A single glutamine on a helix is the most distinctive feature of this site: several side chains from two loops of the starting antibody converge on it. The target is an Rrf2 family transcriptional regulator from Parafrankia, a member of a family of bacterial DNA-binding proteins, and the chain shown may be only one domain of it. A structure prediction model produced every structure and outcome described here; none was measured in a laboratory.

Target sequence: MQLTQSTDLALRVLMLAATRTSRLTIRDLAESLDVPVTHMAKIVQRLQRLELIVTMRGRAGGVLLAPEASRARVGQIVRALEGPGEVIACDAPPCPLRCACRLRPLLRQAQESFLATLDAVTIEDLVGPPAGPVLLALAPPGRAGP

Starting antibody, VH and VL: VH: QVQLQESGPGLVKPSETLSLTCTVSGGSIKSFVDYWGWIRQPPGKGLEWIGSIFFIGTAYYNPSLKSRVTISVDTSKNQFSLKMNSMTAADTAVYYCARNDDYNPKGKAGIIGGTLDYWGQGTLVTVSS VL: QSALTQPPSVSGAPGQRVAISCTGSSAIIDGDVDFHWYQQLPRTAPKLLIYGSNKRPSGVPDRFSGSQSGTSASLVITGLQPEDEADYFCQSVDLKNKRIVFGTGTKVTVL

Here is the predicted structure of the unmutated complex.
Amino acid sequence: MQLTQSTDLALRVLMLAATRTSRLTIRDLAESLDVPVTHMAKIVQRLQRLELIVTMRGRAGGVLLAPEASRARVGQIVRALEGPGEVIACDAPPCPLRCACRLRPLLRQAQESFLATLDAVTIEDLVGPPAGPVLLALAPPGRAGP
Amino acid sequence: QVQLQESGPGLVKPSETLSLTCTVSGGSIKSFVDYWGWIRQPPGKGLEWIGSIFFIGTAYYNPSLKSRVTISVDTSKNQFSLKMNSMTAADTAVYYCARNDDYNPKGKAGIIGGTLDYWGQGTLVTVSS
Amino acid sequence: QSALTQPPSVSGAPGQRVAISCTGSSAIIDGDVDFHWYQQLPRTAPKLLIYGSNKRPSGVPDRFSGSQSGTSASLVITGLQPEDEADYFCQSVDLKNKRIVFGTGTKVTVL
């Protein structure tokens, strides 16, 4: 089972934002995560609509973690970003067994177990030790340099 | 300040379905750090948690009631609702809605271990012919 | 058998100290989870009184204090006041069955 690229990137944006008190531009985020600026802009817009980040316009603009968002449970964030879809699509295209097969309930249970594991973890848990020092040591993009 | 108000019928016939709505004001139901709960209290007795829901639709239920309870959310109306099937006289109680703030510094309880920091006034539901 | 057992009632004169126990079943309650306390005045909704086993929300007098030892908790009221006459409920979590549980409730009477 694999998260979509958009969900994976959104979680990484939240983790980077949680390690900082200063704003990160969309360009900084795109460079740090090695994706096109236009793709990062879509991720940022999505996180803003969920009220997980705050954006500022202009030359001093950028992205900050929204108030209280460090306490958000990772499992709930993943559910919001992935939507209500099931691991297996019994209805499109139609499965020969349809929704009567024993596999569908088992995969549904497995999906919920995956998400429930993530429900025990907050964004601040992810960026705490040992990950937090490593994230800071990766030298977030956008440092002022000579 | 967040305020919660229950609405719905005060009288339900045996075997019928209870339907209650909680309207949230003074704050948004769209929160990743709060979830929205239903609790009941039979007259003169203690409190029983029925279930809770996050605004994205993820619901958690008391196992003793799960087979006949559905909690739903309507973010466009800033409301969440309770449906309880197959009502009996034993279900006569004051029904409260409440906000559960996700306070869990020990980490172990997950989202069910938070605090019920704002409560509605409660609405008495009587199950009678 | 309740997961969280409280004495049915306690009483004290104004100014006295009363304590309310909340005894958790070790088969149900994990000592690594918090306890919360609610005050319910007559004919009103419960109100959060203590959270995180020992913390007071803004507006709760410091004469209310809480503590936890293992699977059990205690609420203490010092300097008992007439307005403290109410029902008090502890709350914790049954991790195994993934449910919120409330204590049996204690009526505090001010003499």
């Amino acid at each position: 089972m694999q998260l979509t690229q958009s969900t994976d990137l959104a979680l990484r944006v939240l983790m980077l934002a949680a390690t900082r008190t200063s704003r990160l531009t969309i360009r900084d985020l795109a460079e740090s995560l090695d994706v096109p600026v236009t793709h990062m802009a879509k991720i940022v817009q999505r996180l803003q609509r969920l009220e997980l980040i705050v954006t500022m316009r202009g030359r001093a603009g950028g992205v900050l973690l929204a108030p209280e968002a460090s306490r958000a449970r990772v499992g709930q964030i993943v559910r919001a970003l992935e939507g209500p879809g099931e691991v297996i699509a019994c209805d499109a295209p139609p499965c020969p067994l349809r929704c009567a097969c024993r596999l569908r309930p088992l995969l549904r249970q497995a999906q919920e177990s995956f998400l429930a594991t993530l429900d025990a973890v907050t964004i601040e848990d992810l960026v705490g030790p040992p990950a937090g020092p490593v994230l800071l040591a990766l030298a977030p993009p956008g440092r002022a340099g000579p | 300040q967040v305020q919660l108000q229950e609405s719905g019928p005060g009288l339900v016939k045996p075997s019928e379905t209870l339907s209650l709505t909680c309207t949230v004001s003074g704050g948004s139901i769209k929160s990743f750090v709060d979830y929205w709960g239903w609790i009941r209290q039979p007259p003169g007795k203690g409190l029983e948690w029925i279930g809770s829901i996050f605004f994205i639709g993820t619901a958690y239920y008391n196992p003793s009631l799960k087979s006949r309870v559905t909690i739903s959310v309507d973010t466009s109306k800033n409301q969440f609702s309770l449906k309880m099937n197959s009502m009996t006289a034993a279900d006569t109680a004051v029904y409260y809605c409440a906000r559960n703030d996700d306070y869990n510094p020990k980490g172990k309880a997950g989202i069910i271990g938070g605090t019920l920091d704002y409560w509605g006034q409660g609405t008495l539901v009587t199950v009678s012919s | 058998q309740s997961a969280l057992t409280q004495p049915p009632s306690v009483s004290g004169a104004p100014g006295q100290r009363v304590a309310i126990s909340c005894t958790g079943s070790s088969a149900i309650i994990d000592g690594d989870v918090d306890f919360h306390w609610y005050q319910q005045l007559p004919r009103t909704a419960p109100k959060l009184l203590i959270y995180g086993s020992n913390k007071r929300p803004s507006g709760v007098p410091d004469r209310f204090s809480g503590s936890q030892s293992g699977t059990s908790a205690s609420l203490v009221i010092t300097g008992l006041q007439p307005e403290d006459e109410a029902d008090y409920f502890c709350q914790s979590v049954d991790l195994k069955n993934k449910r919120i549980v409330f204590g049996t409730g204690t009526k505090v009477t001010v003499l």

Residues are numbered sequentially along each chain. The glutamine is Q76 of the target. In the starting model, VH F32, F54, I56, T58 and Y60 all reach it. F32 also lies in a greasy patch formed by target L50, L52, A72, I77 and A80. Nearby, target R71 and R73 carry positive charge and face VH D101 and D102, while target E51 and E68 add negative charge. Each step below is compared with the running best, which at first is the starting antibody.

**Step 1: VH Y103I + I111G**

Both mutations fell in CDR-H3. Y103 made only marginal contact with target R71, and I111 rested against target R73. The pair outperformed the starting antibody in silico and became the running best. I103 stayed at the edge of R71, and G111 kept only a slight contact with R73. Elsewhere, VH Y35 gained a hydrogen bond to Q76 while I56 lost its contact there. Removing a greasy side chain beside a charged arginine may have helped, but the two mutations were not separated.

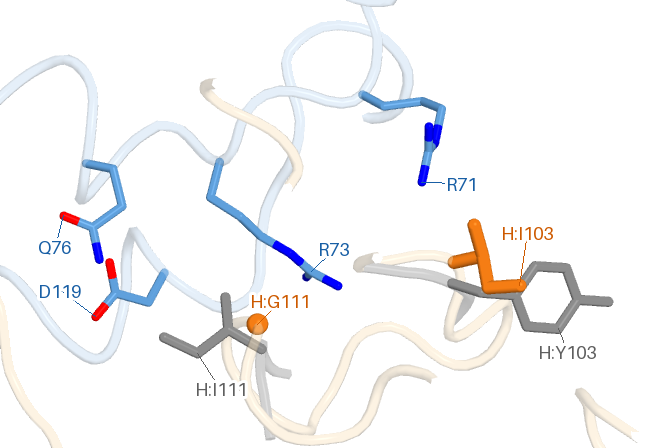
Close-up of VH Y103I and I111G near target R71, R73, Q76 and D119, with the old side chains in gray, the new ones in orange and the target residues in blue. The close-ups each come from a single predicted structure, whose polar contacts are dashed; the discussion ignores those that don't recur across predictions.

**Step 2: VH F32L + F54D**

F32, in CDR-H1, filled the greasy patch and touched Q76. F54, in CDR-H2, lay against Q76. The double mutant was predicted to be strongly deleterious, and the running best was kept. The model could not settle on a placement for either new side chain, so there are no contacts to interpret. The negative charge of D54, in place of an aromatic ring, is a plausible contributor.

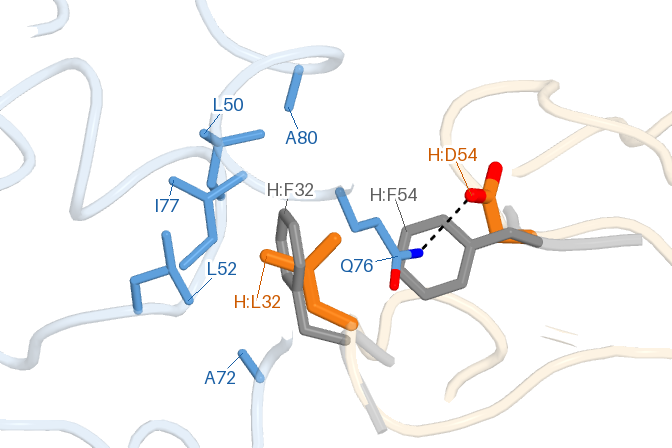
Close-up of VH F32L and F54D near target L50, L52, A72, Q76, I77 and A80.

**Step 3: VH F54W + G107S**

F54 again started against Q76, while the backbone of G107, in CDR-H3, made a hydrogen bond to target R73. This pair underperformed in silico and was not carried forward. W54 still covered Q76, but S107 lost the backbone bond and kept only a glancing contact with R73. The Y35 hydrogen bond to Q76 also disappeared. These losses probably mattered more than the extra aromatic surface, though neither mutation was tested alone.

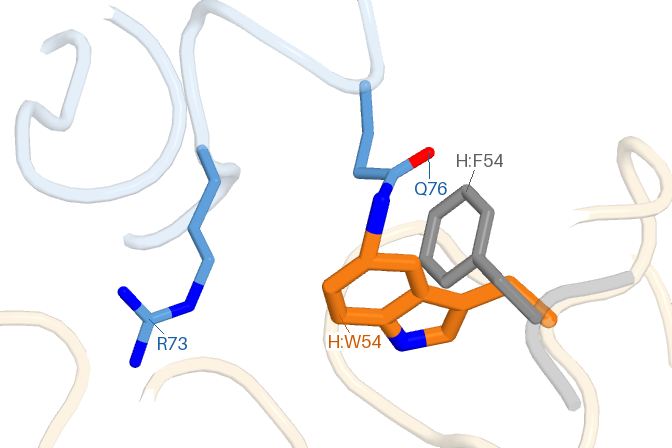
Close-up of VH F54W near target R73 and Q76.

**Step 4: VH F32L + F54S**

This step repeated F32L, now with a small polar residue at position 54. The old contacts were those of step 2: the greasy patch for F32 and Q76 for F54. The modelled interface deteriorated, though less severely than in step 2, and the running best stood. L32 held L52, Q76 and I77 but lost L50, A72 and A80. S54 made a hydrogen bond to Q76, and V33 picked up A72. Since only residue 54 differs between the two steps, aspartate appears to be tolerated less well there than serine, probably because of its charge.

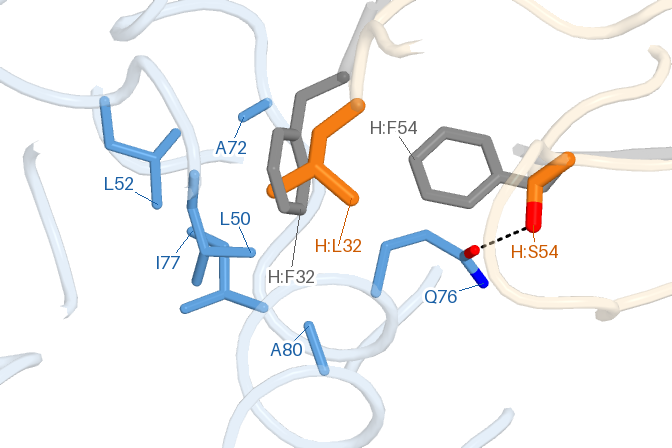
Close-up of VH F32L and F54S near target L50, L52, A72, Q76, I77 and A80.

**Step 5: VH I56F**

I56, in CDR-H2, touched target R79 and A80 in the running best. Its replacement by phenylalanine was predicted to be neutral, so the running best was unchanged. F56 gave up R79 for Q76 while keeping A80. K30 now lay against E51, F55 against L50, and VL K98 formed a salt bridge with target D119. Against that, Y35 and T58 lost their hydrogen bonds to Q76. The gains and losses may roughly cancel.

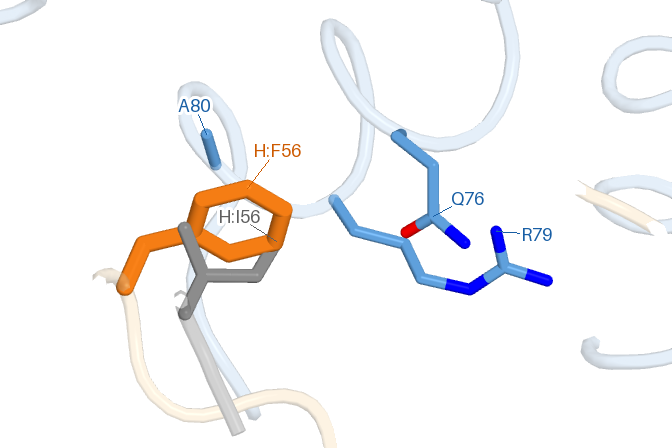
Close-up of VH I56F near target Q76, R79 and A80.

**Step 6: VH D102Q + G111N**

D102 paired its charge with target R73, and its backbone made a hydrogen bond to R71. G111 sat at the margin of R73. The pair was predicted to be deleterious and was dropped. Q102 kept only a slight contact with R73, while N111 reached target D119. New contacts from F32 and I56 did not make up the difference, and Y35 lost its bond to Q76. Glutamine has no charge with which to form a salt bridge, a likely part of the cause.

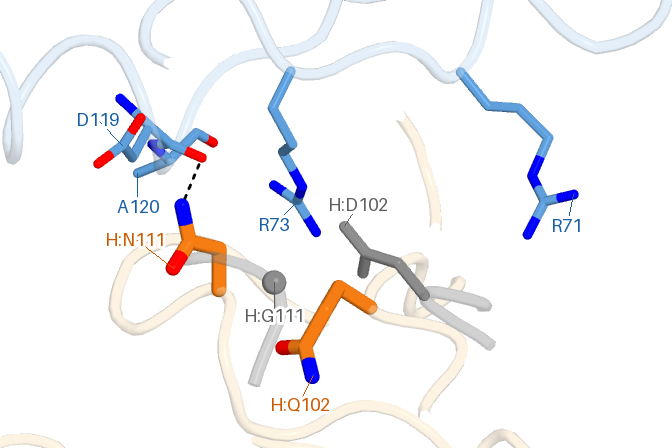
Close-up of VH D102Q and G111N near target R71, R73, D119 and A120.

**Step 7: VH K30R + F54W**

K30, in CDR-H1, formed a salt bridge with target E51, and F54 covered Q76. Together the mutations underperformed in silico, leaving the running best in place. R30 kept the salt bridge and added a hydrogen bond to the backbone of target R49, while W54 still covered Q76. The Y35 bond to Q76 was lost, as it was with F54W in step 3. With charge preserved at position 30, the bulkier tryptophan is the likelier problem, but this is not isolated.

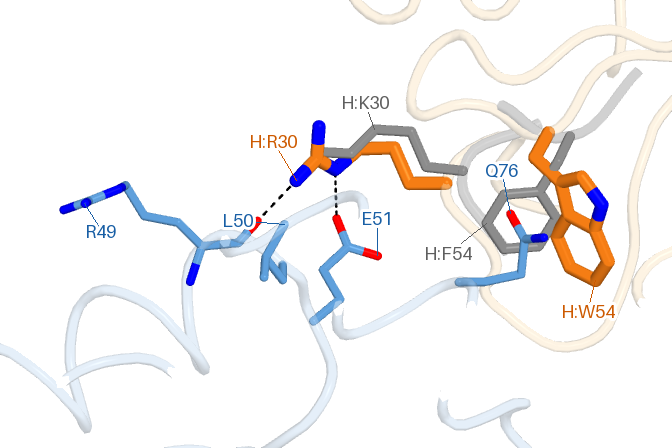
Close-up of VH K30R and F54W near target R49, L50, E51 and Q76.

**Step 8: VH F54L**

Here position 54 changed alone, from a phenylalanine lying on Q76 to a leucine. The mutation was predicted to be beneficial, and F54L joined the running best. L54 still covered Q76, and I56 returned to it, giving up R79. K30 gained contact with E51, and the backbone of N104 made a hydrogen bond to R73. The Y35 bond to Q76 was lost, so that bond is evidently not essential. A smaller side chain that remains greasy seems to suit this spot.

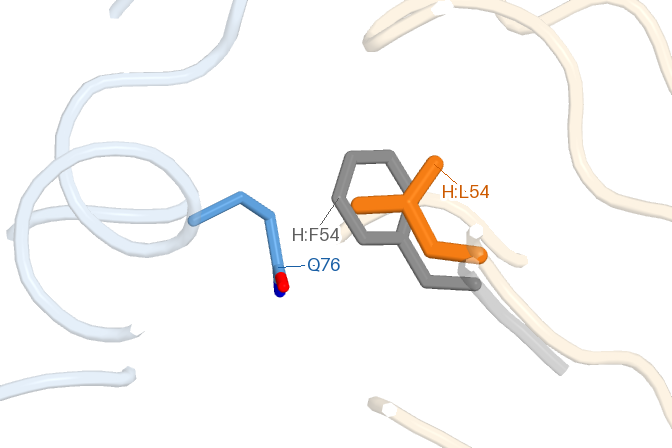
Close-up of VH F54L near target Q76.

**Step 9: VH F32L + F55I**

F32 still filled the greasy patch, and its CDR-H2 neighbor F55 lightly touched L50. The modelled interface deteriorated with both changed, and neither was kept. L32 moved to E51, L52, E68 and A69, with a backbone hydrogen bond to E68, and I55 lost the target altogether. S31 and Y35 gained hydrogen bonds, to E68 and Q76, but K30 lost its contacts with R49 and E51, and I56 lost Q76. D34 also came close to E68, where two negative charges would be expected to repel.

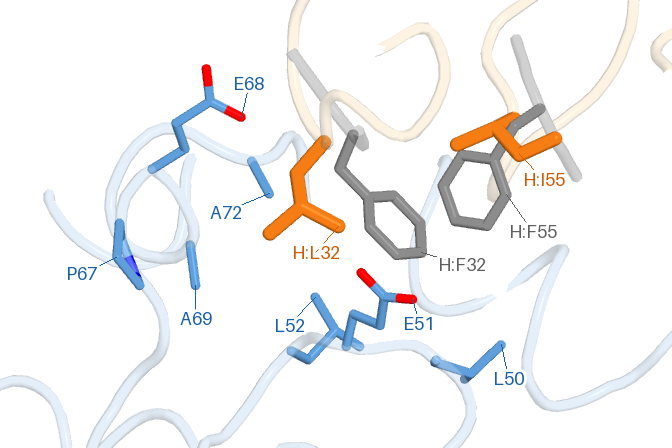
Close-up of VH F32L and F55I near target L50, E51, L52, P67, E68, A69 and A72.

**Step 10: VH V33R + I56D**

V33, in CDR-H1, rested on target E68 and R71, and I56 on Q76 and A80. The double mutant underperformed in silico by a wide margin, and the running best was retained. Neither new side chain was placed reliably, so the contacts offer no explanation. Both mutations put a charge where a greasy side chain had been, which probably disfavors this interface.

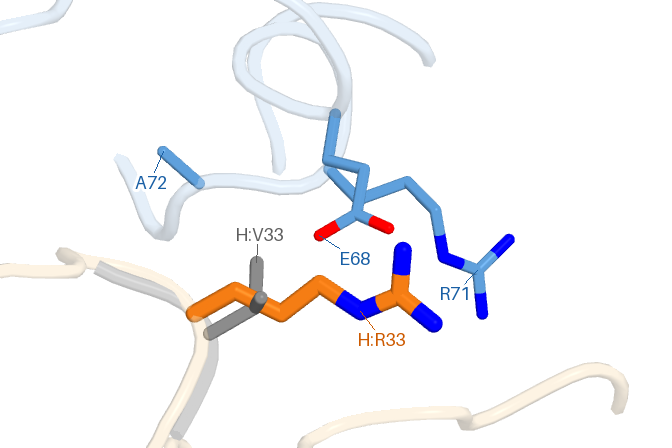
Close-up of VH V33R near target E68, R71 and A72.

**Step 11: VH A109G**

A109, in CDR-H3, had no lasting contact with the target. Its mutation to glycine was predicted to be neutral and was not carried forward. G109 made no lasting contact either, which fits the lack of effect.

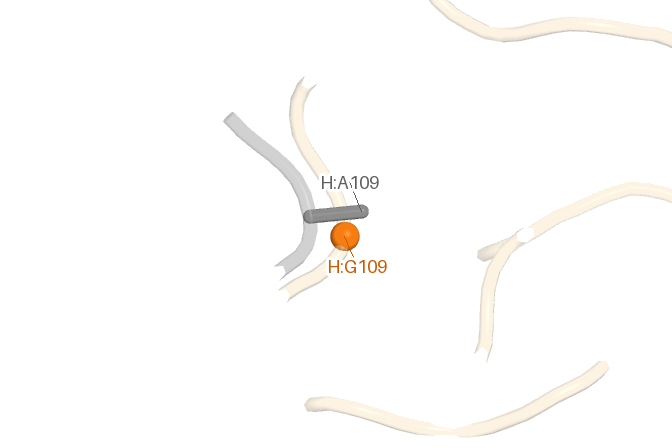
Close-up of VH A109G, with no target residue near enough to be drawn.

**Step 12: VH V33Y + L54N**

V33 touched E68 and R71, and L54 covered Q76. The pair was predicted to be deleterious, so the running best did not change. Y33 kept both of its partners, while N54 exchanged its greasy contact for a hydrogen bond to Q76. The N104 backbone bond to R73 was lost. Polar N54 may suit the spot less well than leucine, but Y33 could share the blame.

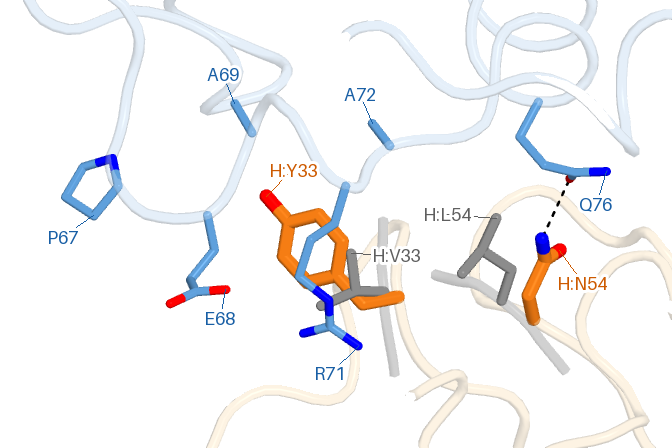
Close-up of VH V33Y and L54N near target P67, E68, A69, R71, A72 and Q76.

**Step 13: VH Y35T**

Y35, in CDR-H1, was only marginally in contact with Q76 in the running best. Changed alone to threonine, it made the modelled interface deteriorate, and tyrosine stayed. T35 lost the target, and a backbone hydrogen bond to R73 passed from N104 to G110. Such small shifts do not fully explain the result; loss of the large aromatic ring may contribute.

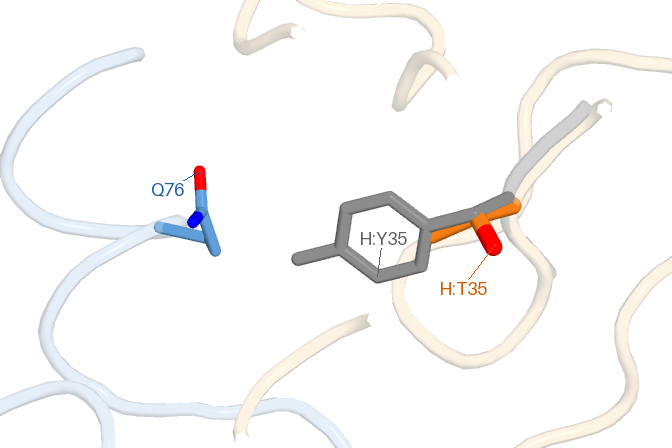
Close-up of VH Y35T near target Q76.

**Step 14: VH S28N + D101E**

S28, in CDR-H1, lay at the edge of target E51, and D101, in CDR-H3, formed a salt bridge with R71. Together the mutations outperformed the running best in silico and replaced it. N28 made a hydrogen bond to E51, and E101 preserved the salt bridge. The added polar contact is a reasonable explanation, although the share owed to each mutation is unknown.

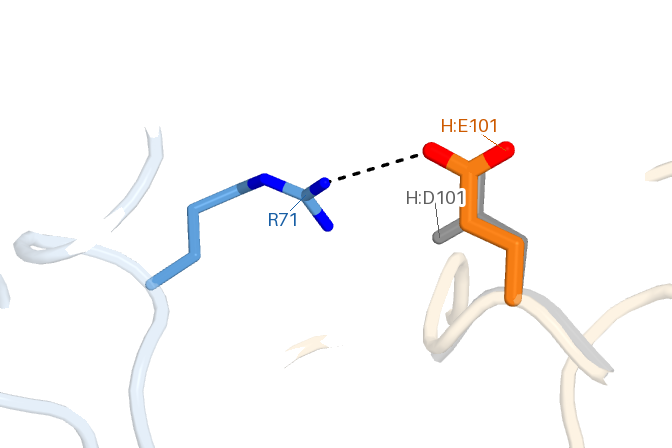
Close-up of VH D101E near target R71.

**Step 15: VH I56T + E101D**

I56 covered Q76 and A80, and E101 held R71. This pair was predicted to be deleterious, and both residues were left as they were. T56 kept A80 but lost Q76, while D101 still formed its salt bridge. Threonine's smaller, more polar side chain probably covers less here, but the shorter acid may also play a part.

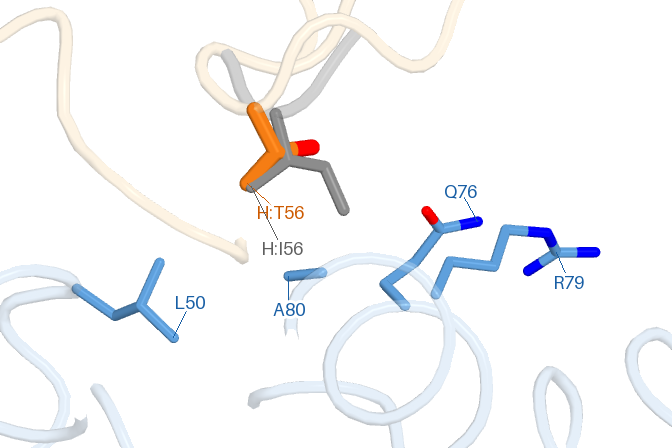
Close-up of VH I56T near target L50, Q76, R79 and A80.

**The final design and what the target wants**

The overall best is the design from step 14, which carries Y103I, I111G, F54L, S28N and D101E in VH. It is predicted to be far better than the starting antibody.

Final antibody, VH and VL: VH: QVQLQESGPGLVKPSETLSLTCTVSGGNIKSFVDYWGWIRQPPGKGLEWIGSILFIGTAYYNPSLKSRVTISVDTSKNQFSLKMNSMTAADTAVYYCARNEDINPKGKAGGIGGTLDYWGQGTLVTVSS VL: QSALTQPPSVSGAPGQRVAISCTGSSAIIDGDVDFHWYQQLPRTAPKLLIYGSNKRPSGVPDRFSGSQSGTSASLVITGLQPEDEADYFCQSVDLKNKRIVFGTGTKVTVL

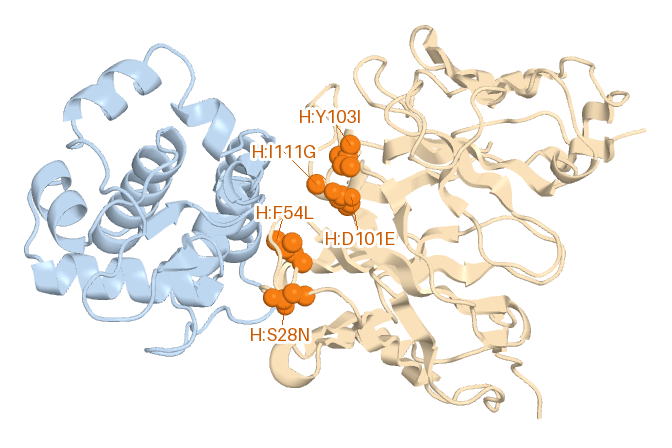
The whole final complex, with the target in pale blue, the antibody in pale orange and the side chains that differ from the start as orange spheres.

The predictions favor a greasy center with charged edges. At the center, VH 32 seems to want phenylalanine against L50, L52, A72, Q76 and I77: leucine underperformed each time, though always alongside another mutation. Position 54 favors leucine over Q76, the clearest lesson because it was tested alone. Tryptophan, serine, asparagine and especially aspartate did worse there, all in pairs. Position 56 accepts isoleucine or phenylalanine, while threonine and aspartate appeared only in losing pairs. Valine at 33 and tyrosine at 35 are also best kept, the latter on the evidence of a single mutation.

At the edges, an acid at VH 101 meets R71, with glutamate perhaps better than aspartate, and D102 meets R73. K30 and N28 answer the negative charge of E51. T58 and Y60 make hydrogen bonds to Q76 in the final model but were never varied, so their importance is untested. The main things to avoid are charge in the greasy center and the loss of the acids that face the two arginines.